Mutating an antibody Fv against a bacterial DM2 domain-containing protein

Target, a bacterial DM2 domain-containing protein (possibly a single domain of it): MAAKNNALNKPVNLTPELENVVGKGPMTRAQVTSKVWDHIKANDLQDSKDRRQINPDAKLGAVIGTEQISMFKMTGAVSKHMS

Starting Fv, numbered sequentially along each chain: VH: EVQLVESGGGLVQPGGSLRLSCAASGFTDSPKRMNWVRQAPGKGLEWVGEINIYPDKVTTHYAESVKGRFTISRDDSKNSLYLQMNSLKTEDTAVYYCARGIVRRRDGDGTKDDNAPWGQGTTVTVSS VL: DIVMTQTPLSLSVTPGQPASISCKSSQSLLFLGINSELNWVLQKPGQSPQRLIYEVSKRFSGVPDRFSGSGSGTDFTLKISRVEAEDVGVYYCMQYLVLRTFGQGTKLEIK

Every structure and outcome described here was computed, and none comes from a binding measurement.

1. VH N52Y/VL I34L was a poorer predicted binder than the starting design. VH Asn52 had hydrogen-bonded to target Ser48, while VL Ile34 in CDR-L1 lay against target Trp37. The variant could not be placed reliably, so its contacts were unknown. A tyrosine may have been too large for the space beside the serine, but the two mutations were not tested apart.

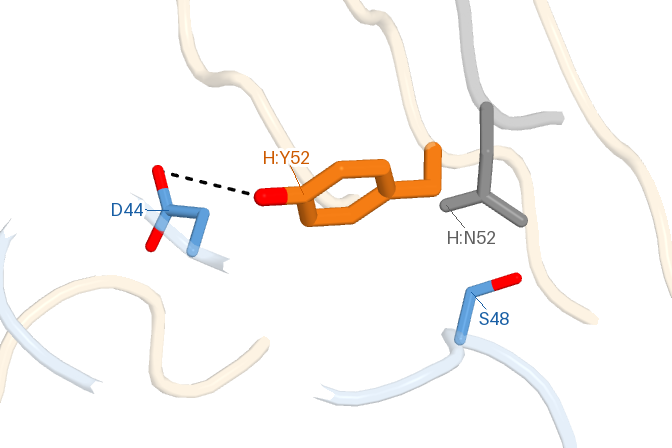
VH N52Y near target Asp44 and Ser48, with the old side chain gray, the new one orange and target residues blue. Each close-up shows one of several predicted models, with close polar atoms joined by dashes; only those that persist from model to model count as bonds in the text.

2. VH N52H/VH I102Q/VL F31T left predicted binding about the same. VH His52 still touched target Ser48 without the hydrogen bond, which VH His61 now supplied, and VH Gln102 lost a marginal contact with target Arg51. VL Thr31 kept target Met71, but both it and VL Ile34 let go of target Trp37. Gains and losses may have balanced, and the starting design was kept.

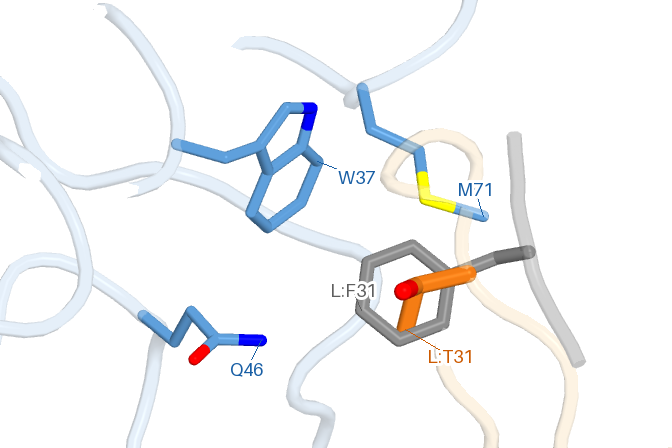
VL F31T with target Trp37, Gln46 and Met71.

3. With VL E37Q/VL L99Q, predicted binding was far weaker. VL Glu37 had formed salt bridges with target Lys41 and Arg51 and a hydrogen bond to target Gln46, and VL Leu99 had paired backbone to backbone with target Lys49. No dependable pose emerged. Removing the charge between two basic residues, with nothing to compensate, was a plausible cause, although the leucine may also have mattered.

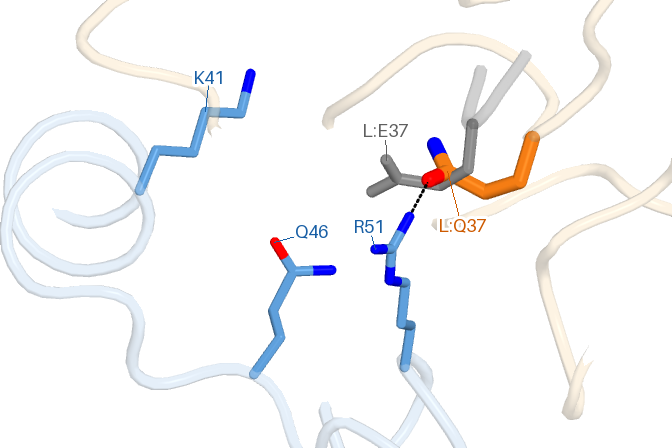
VL E37Q with target Lys41, Gln46 and Arg51.

4. VH R104K/VL L32Y was predicted to be neutral and was not kept. In CDR-H3, VH Lys104 lost the contact that arginine had made with target Asp44. VL Leu32 had only grazed the target, whereas tyrosine lay against target Met71 and hydrogen-bonded to target Thr75, perhaps offsetting that loss.

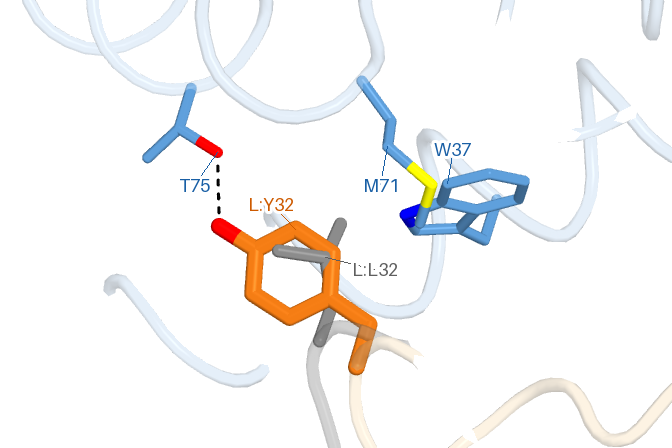
VL L32Y with target Trp37, Met71 and Thr75.

5. VH R106Y/VL N35F was predicted to impair binding. VH Arg106 had only brushed target Lys41, and VL Asn35 had no lasting contact. With aromatic rings at both positions the Fv had no well-defined placement, a result that those sparse contacts did not explain.

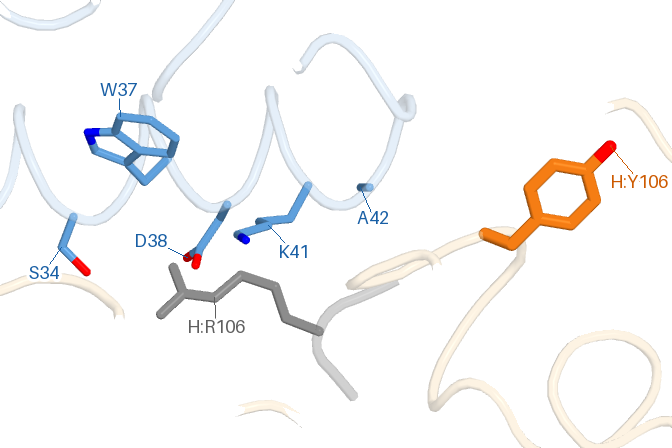
VH R106Y, laid onto the earlier design's pose, with target Trp37, Asp38, Lys41 and Ala42.

6. Predicted binding was weaker for VH R106N/VL R100F than for the starting design. Besides replacing the VH arginine near target Lys41, this variant removed VL Arg100, which had hydrogen-bonded to the backbone of target Ser48. A phenylalanine side chain cannot make that bond, but with the new pose uncertain, either mutation could have been responsible.

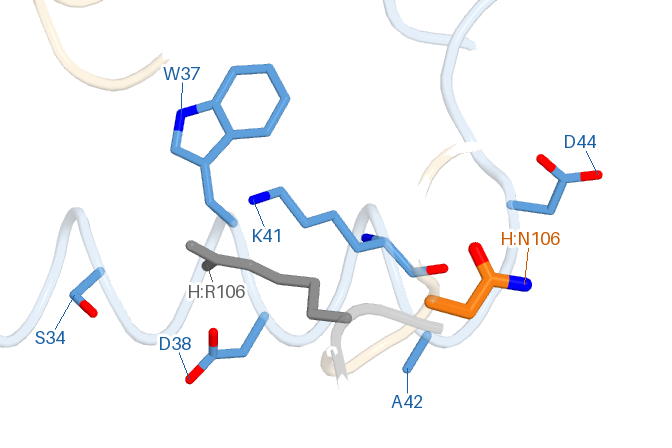
VH R106N with target Trp37, Asp38, Lys41, Ala42 and Asp44.

7. VH E50Y/VH I102W was predicted to destabilize the complex. VH Glu50 in CDR-H2 had hydrogen-bonded to target Ser48, and VH Ile102 had been just within reach of target Arg51. The variant gave no trustworthy pose. A carboxylate is a good acceptor for a serine hydroxyl, and two large rings may have both cost that bond and crowded the target loop.

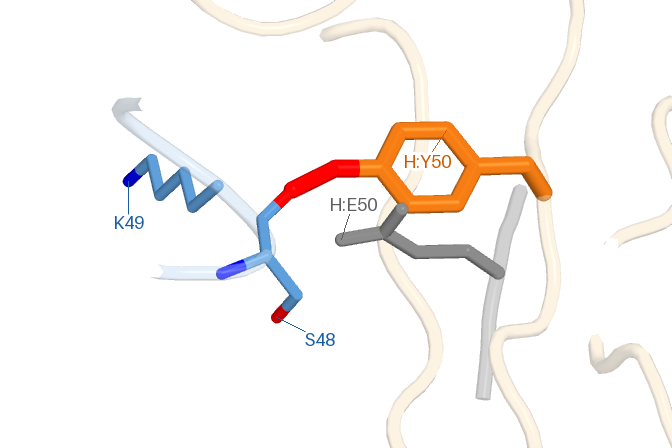
VH E50Y with target Ser48 and Lys49.

8. VH R33K/VH I102L/VL L99D made little difference to predicted binding and was set aside. VH Lys33 preserved the salt bridge to target Asp44, and VH Leu102 made no persistent contact. VL Asp99 kept the backbone hydrogen bond to target Lys49 and replaced packing with a salt bridge. VH Lys67 also came close to that lysine, possibly cancelling some of the attraction.

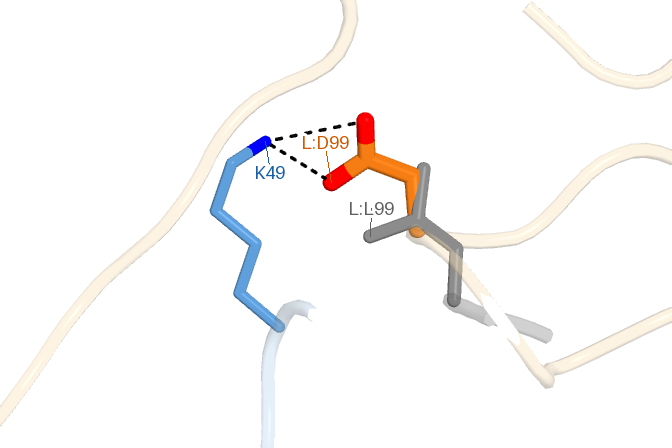
VL L99D with target Lys49.

9. VH D56R/VL V98K was predicted to be deleterious in the starting design. VH Asp56 in CDR-H2 had made no stable contact, and VL Val98 in CDR-L3 had skimmed target Lys49, Asp50 and Arg52. The variant could not be positioned with confidence, and the old contacts offered no clear reason for the outcome.

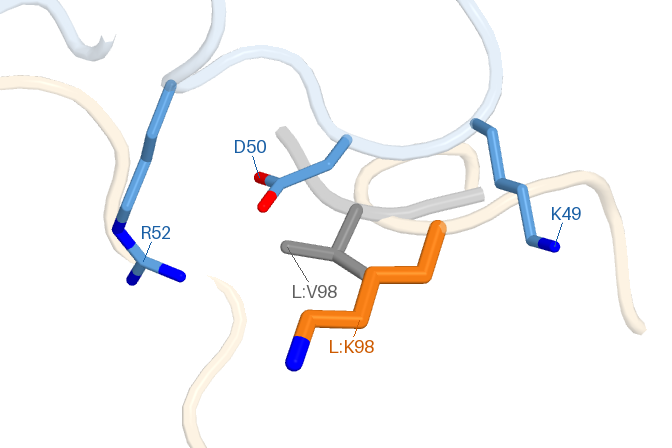
VL V98K with target Lys49, Asp50 and Arg52.

10. Predicted binding was essentially unchanged by VH R105V/VL F31W/VL E37W. VH Val105 lost faint contacts with target Lys41 and Ala42, while VL Trp31 reached target Phe72 as well as Trp37 and Met71. VL Trp37 gave up the glutamate's salt bridges and hydrogen bond but lay against target Arg51 and Met71. Broader packing may have made up for the polar losses. The starting design remained the best design so far.

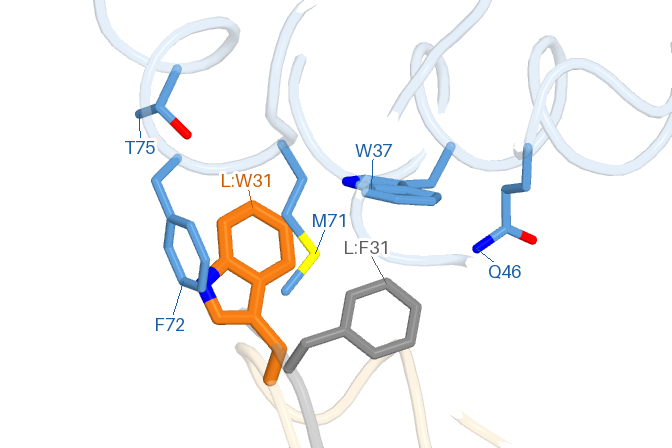
VL F31W with target Trp37, Gln46, Met71, Phe72 and Thr75.

11. VH R104Y/VH T111L/VL Y96R was a better predicted binder and became the best design so far. The pose shifted: VH Tyr104 lay against target Lys41, whereas the arginine had met target Asp44, and VH Leu111 covered target Asp38, Lys41 and Ala42, where threonine had made no regular contact. VH Tyr54 gained hydrogen bonds to target Ser48. VL Arg96 stayed against target Arg51 despite their like charges, and VL Glu37 lost its salt bridge to target Lys41. Nonpolar packing along the alanine and the lysine's aliphatic stem was a likely benefit, though no mutation could be credited alone.

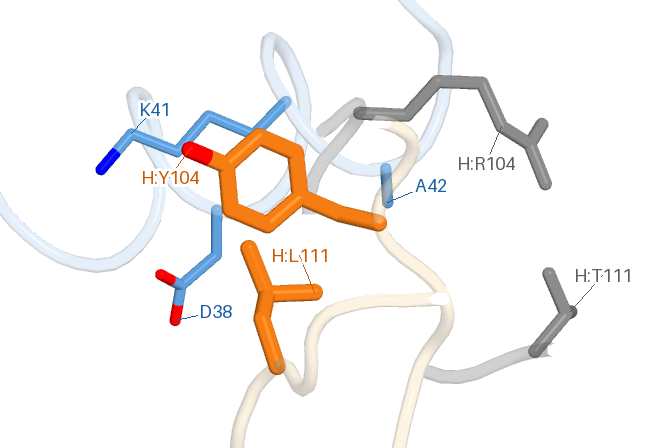
VH T111L and VH R104Y with target Asp38, Lys41 and Ala42, the old binder laid onto the new pose.

12. Added to that design, VH R33Y/VL K58E was predicted to impair binding. VH Tyr33 still touched target Asp44, but a hydrogen bond replaced the salt bridge, and VH Asn52 and Tyr54 lost interactions with target Ser48. VL Glu58 removed a like charge near target Lys41 without forming a new pair. Any relief there was apparently outweighed by the VH losses.

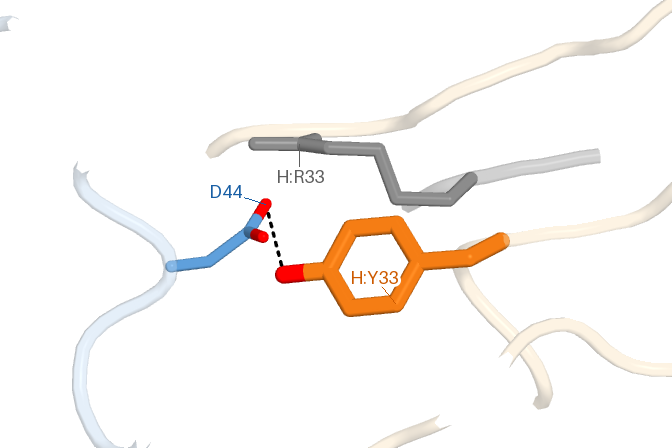
VH R33Y with target Asp44.

13. VL G33F/VL I34G was predicted to be neutral. VL Phe33 reached target Thr33, which glycine had not, but VL Gly34 surrendered the isoleucine's contacts with target Trp37 and Met71. VH Tyr54 also lost its bonds to target Ser48, and VL Phe31 left target Phe72. CDR-L1 seemed to have traded one patch of packing for another, and neither mutation was carried forward from this variant.

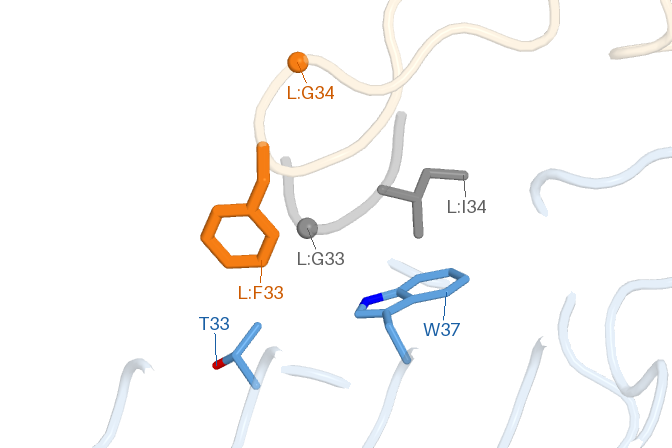
VL G33F and VL I34G with target Thr33 and Trp37, the old binder laid onto the new pose.

14. VH D56R/VL V98K, the pair from variant 9, was now predicted to improve binding and was kept. VH Arg56 reached target Thr66, and VL Lys98 settled against target Asp50, which valine had only skimmed. VH Tyr54 gained contacts with target Asp47 and Asn55, and VH Pro55 with target Leu45, while CDR-L1 lost packing against target Trp37 and Phe72. The shifted pose inherited from variant 11 may have brought these long side chains within reach of partners, which would explain the opposite outcomes.

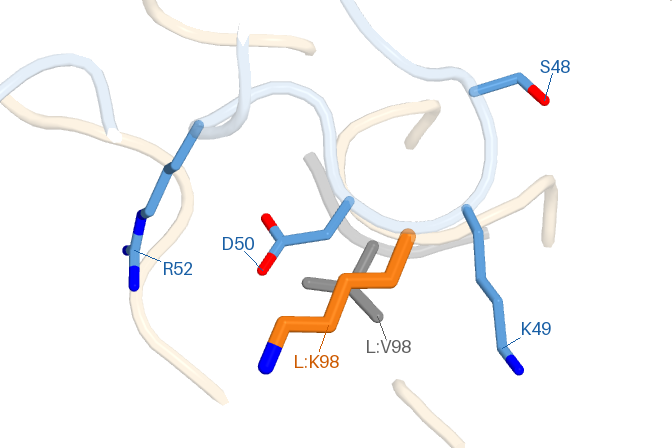
VL V98K with target Ser48, Lys49, Asp50 and Arg52.

15. VH Y104K/VL I34V was a poorer predicted binder than the best design so far. VH Lys104 hardly reached target Lys41, and VH Leu111 lost it too. VH Arg106 came away from target Ala42, and VH Lys57 lost a salt bridge to target Asp47. VL position 34 made no sustained contact before or after, so the tyrosine was the likelier loss: a ring can lie along a lysine side chain, whereas another lysine brings less surface and the same charge.

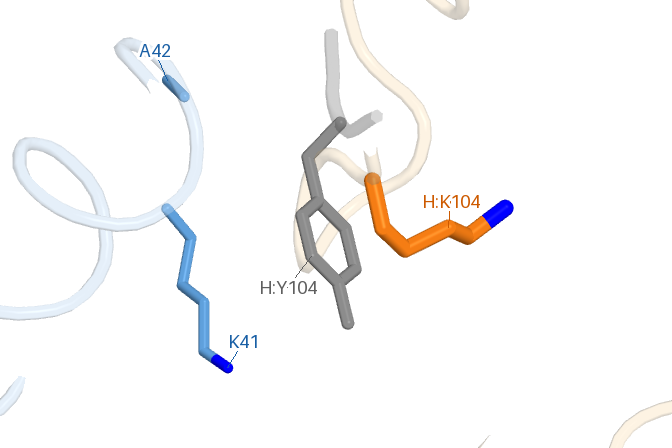
VH Y104K with target Lys41 and Ala42.

16. With VL F31M/VL G33F, predicted binding was stronger, and both mutations were carried forward. VL Phe31 had by now lost steady contact, whereas methionine reached target Arg52 and Met71, perhaps because it is more flexible. VL Phe33 again met target Thr33. Unlike in variant 13, VL Ile34 was present, and it regained target Trp37, so the new ring probably added to the loop's packing. The share of each mutation was not resolved.

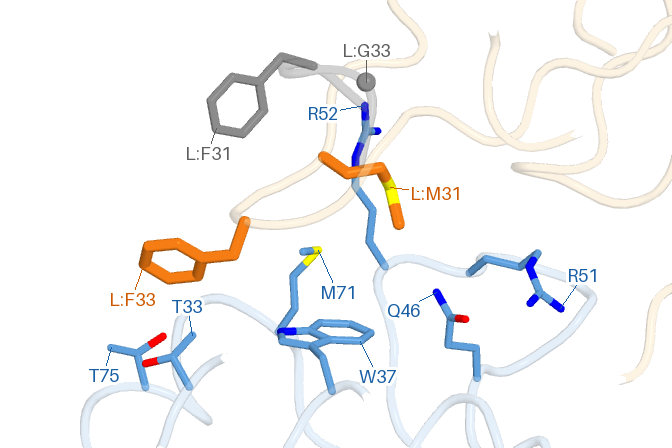
VL F31M and VL G33F with target Thr33, Trp37, Arg52 and Met71, the old binder laid onto the new pose.

17. VL E55Y/VL K58S/VL L97V was predicted to destabilize the complex. In CDR-L2, VL Tyr55 touched target Lys41 but could not replace the glutamate's salt bridge, while VL Ser58 removed the nearby like charge. VL Val97 kept its backbone hydrogen bond to target Arg51 and its contact with target Arg52, but no longer packed against the former. The lost ion pair and the shorter side chain were both plausible causes.

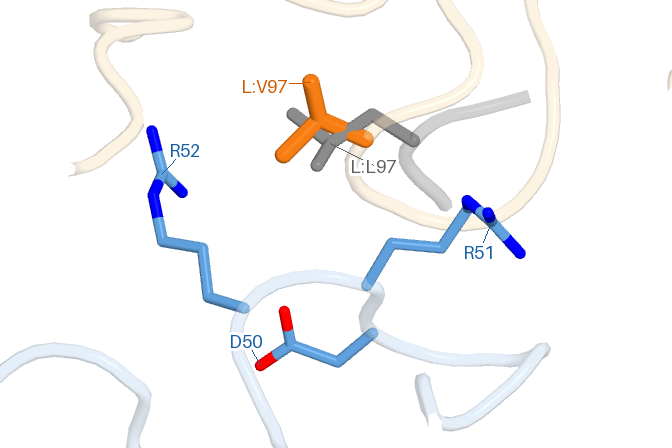
VL L97V with target Asp50, Arg51 and Arg52.

18. VH R106T/VL S28P/VL I34D was predicted to be deleterious. VH Thr106 retained only a trace of the contact with target Ala42, and VH Leu111 lost target Asp38. VL Pro28 preserved the backbone hydrogen bond to target Arg52. VL Asp34 lost the isoleucine's contacts with target Trp37, Lys41 and Met71, although VL Met31 and Phe33 picked up the tryptophan. A carboxylate probably suited this largely nonpolar patch poorly, and the loosening in CDR-H3 may have added to the cost.

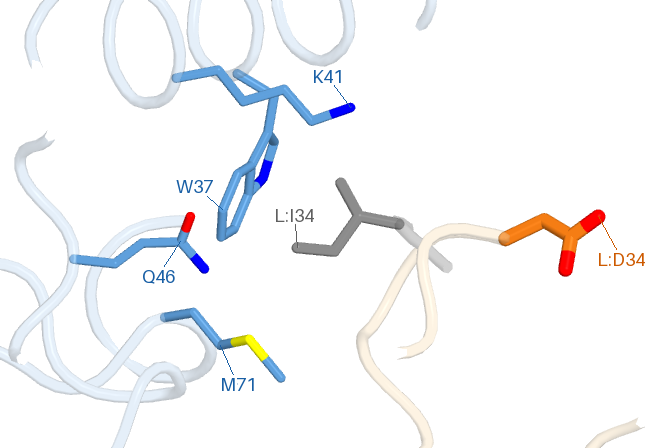
VL I34D with target Trp37, Lys41, Gln46 and Met71.

The best design overall was variant 16, a far better predicted binder than the starting Fv. It carried VH D56R/R104Y/T111L and VL F31M/G33F/Y96R/V98K.

Final sequence: VH: EVQLVESGGGLVQPGGSLRLSCAASGFTDSPKRMNWVRQAPGKGLEWVGEINIYPRKVTTHYAESVKGRFTISRDDSKNSLYLQMNSLKTEDTAVYYCARGIVYRRDGDGLKDDNAPWGQGTTVTVSS VL: DIVMTQTPLSLSVTPGQPASISCKSSQSLLMLFINSELNWVLQKPGQSPQRLIYEVSKRFSGVPDRFSGSGSGTDFTLKISRVEAEDVGVYYCMQRLKLRTFGQGTKLEIK

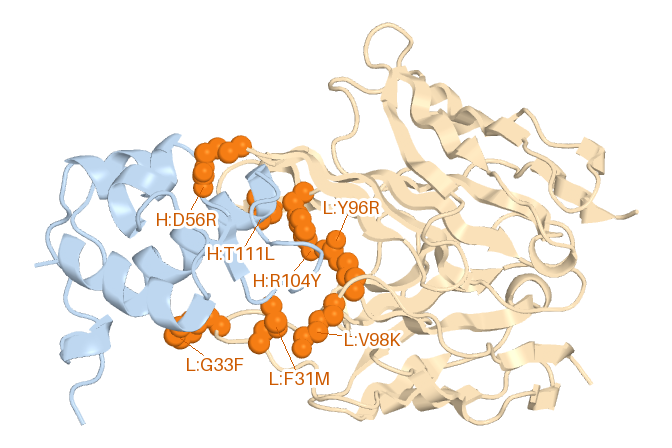
The whole final complex, with the target pale blue, the binder pale orange and the side chains that differ from the start as orange spheres.

The predictions favored a binder that covered the target's helices with nonpolar side chains. In CDR-H3, that meant an aromatic ring at VH 104 and a leucine at VH 111 against target Lys41 and, for the leucine, Asp38, with VH Arg106 on target Ala42. In CDR-L1, it meant the hydrophobic run of VL Met31, Leu32, Phe33 and Ile34 over target Thr33, Trp37, Met71 and Phe72. An acid at VL 55 supplied the countercharge for target Lys41.

Along the target loop from Asp44 to Arg52, the predictions favored polar partners: a basic residue at VH 33 beside target Asp44, VH Glu50 and Asn52 hydrogen-bonding to target Ser48, and VL Glu37 paired with target Arg51, although tryptophan was tolerated there in one combination. VL Leu97 and Leu99 held this loop through backbone hydrogen bonds and packing. Long basic side chains at VH 56 and VL 98 were favored only after the pose had shifted.

Because mutations always came in groups, the warnings apply to combinations. The predictions disfavored variants with tyrosine at VH 33, 50 or 52, lysine in place of VH Tyr104, any tested replacement of VH Arg106, aspartate at VL 34, tyrosine at VL 55 or, most strongly, glutamine at both VL 37 and 99. Like charges at the interface were tolerated in the best design, and neither variant that removed the one at VL 58 improved predicted binding.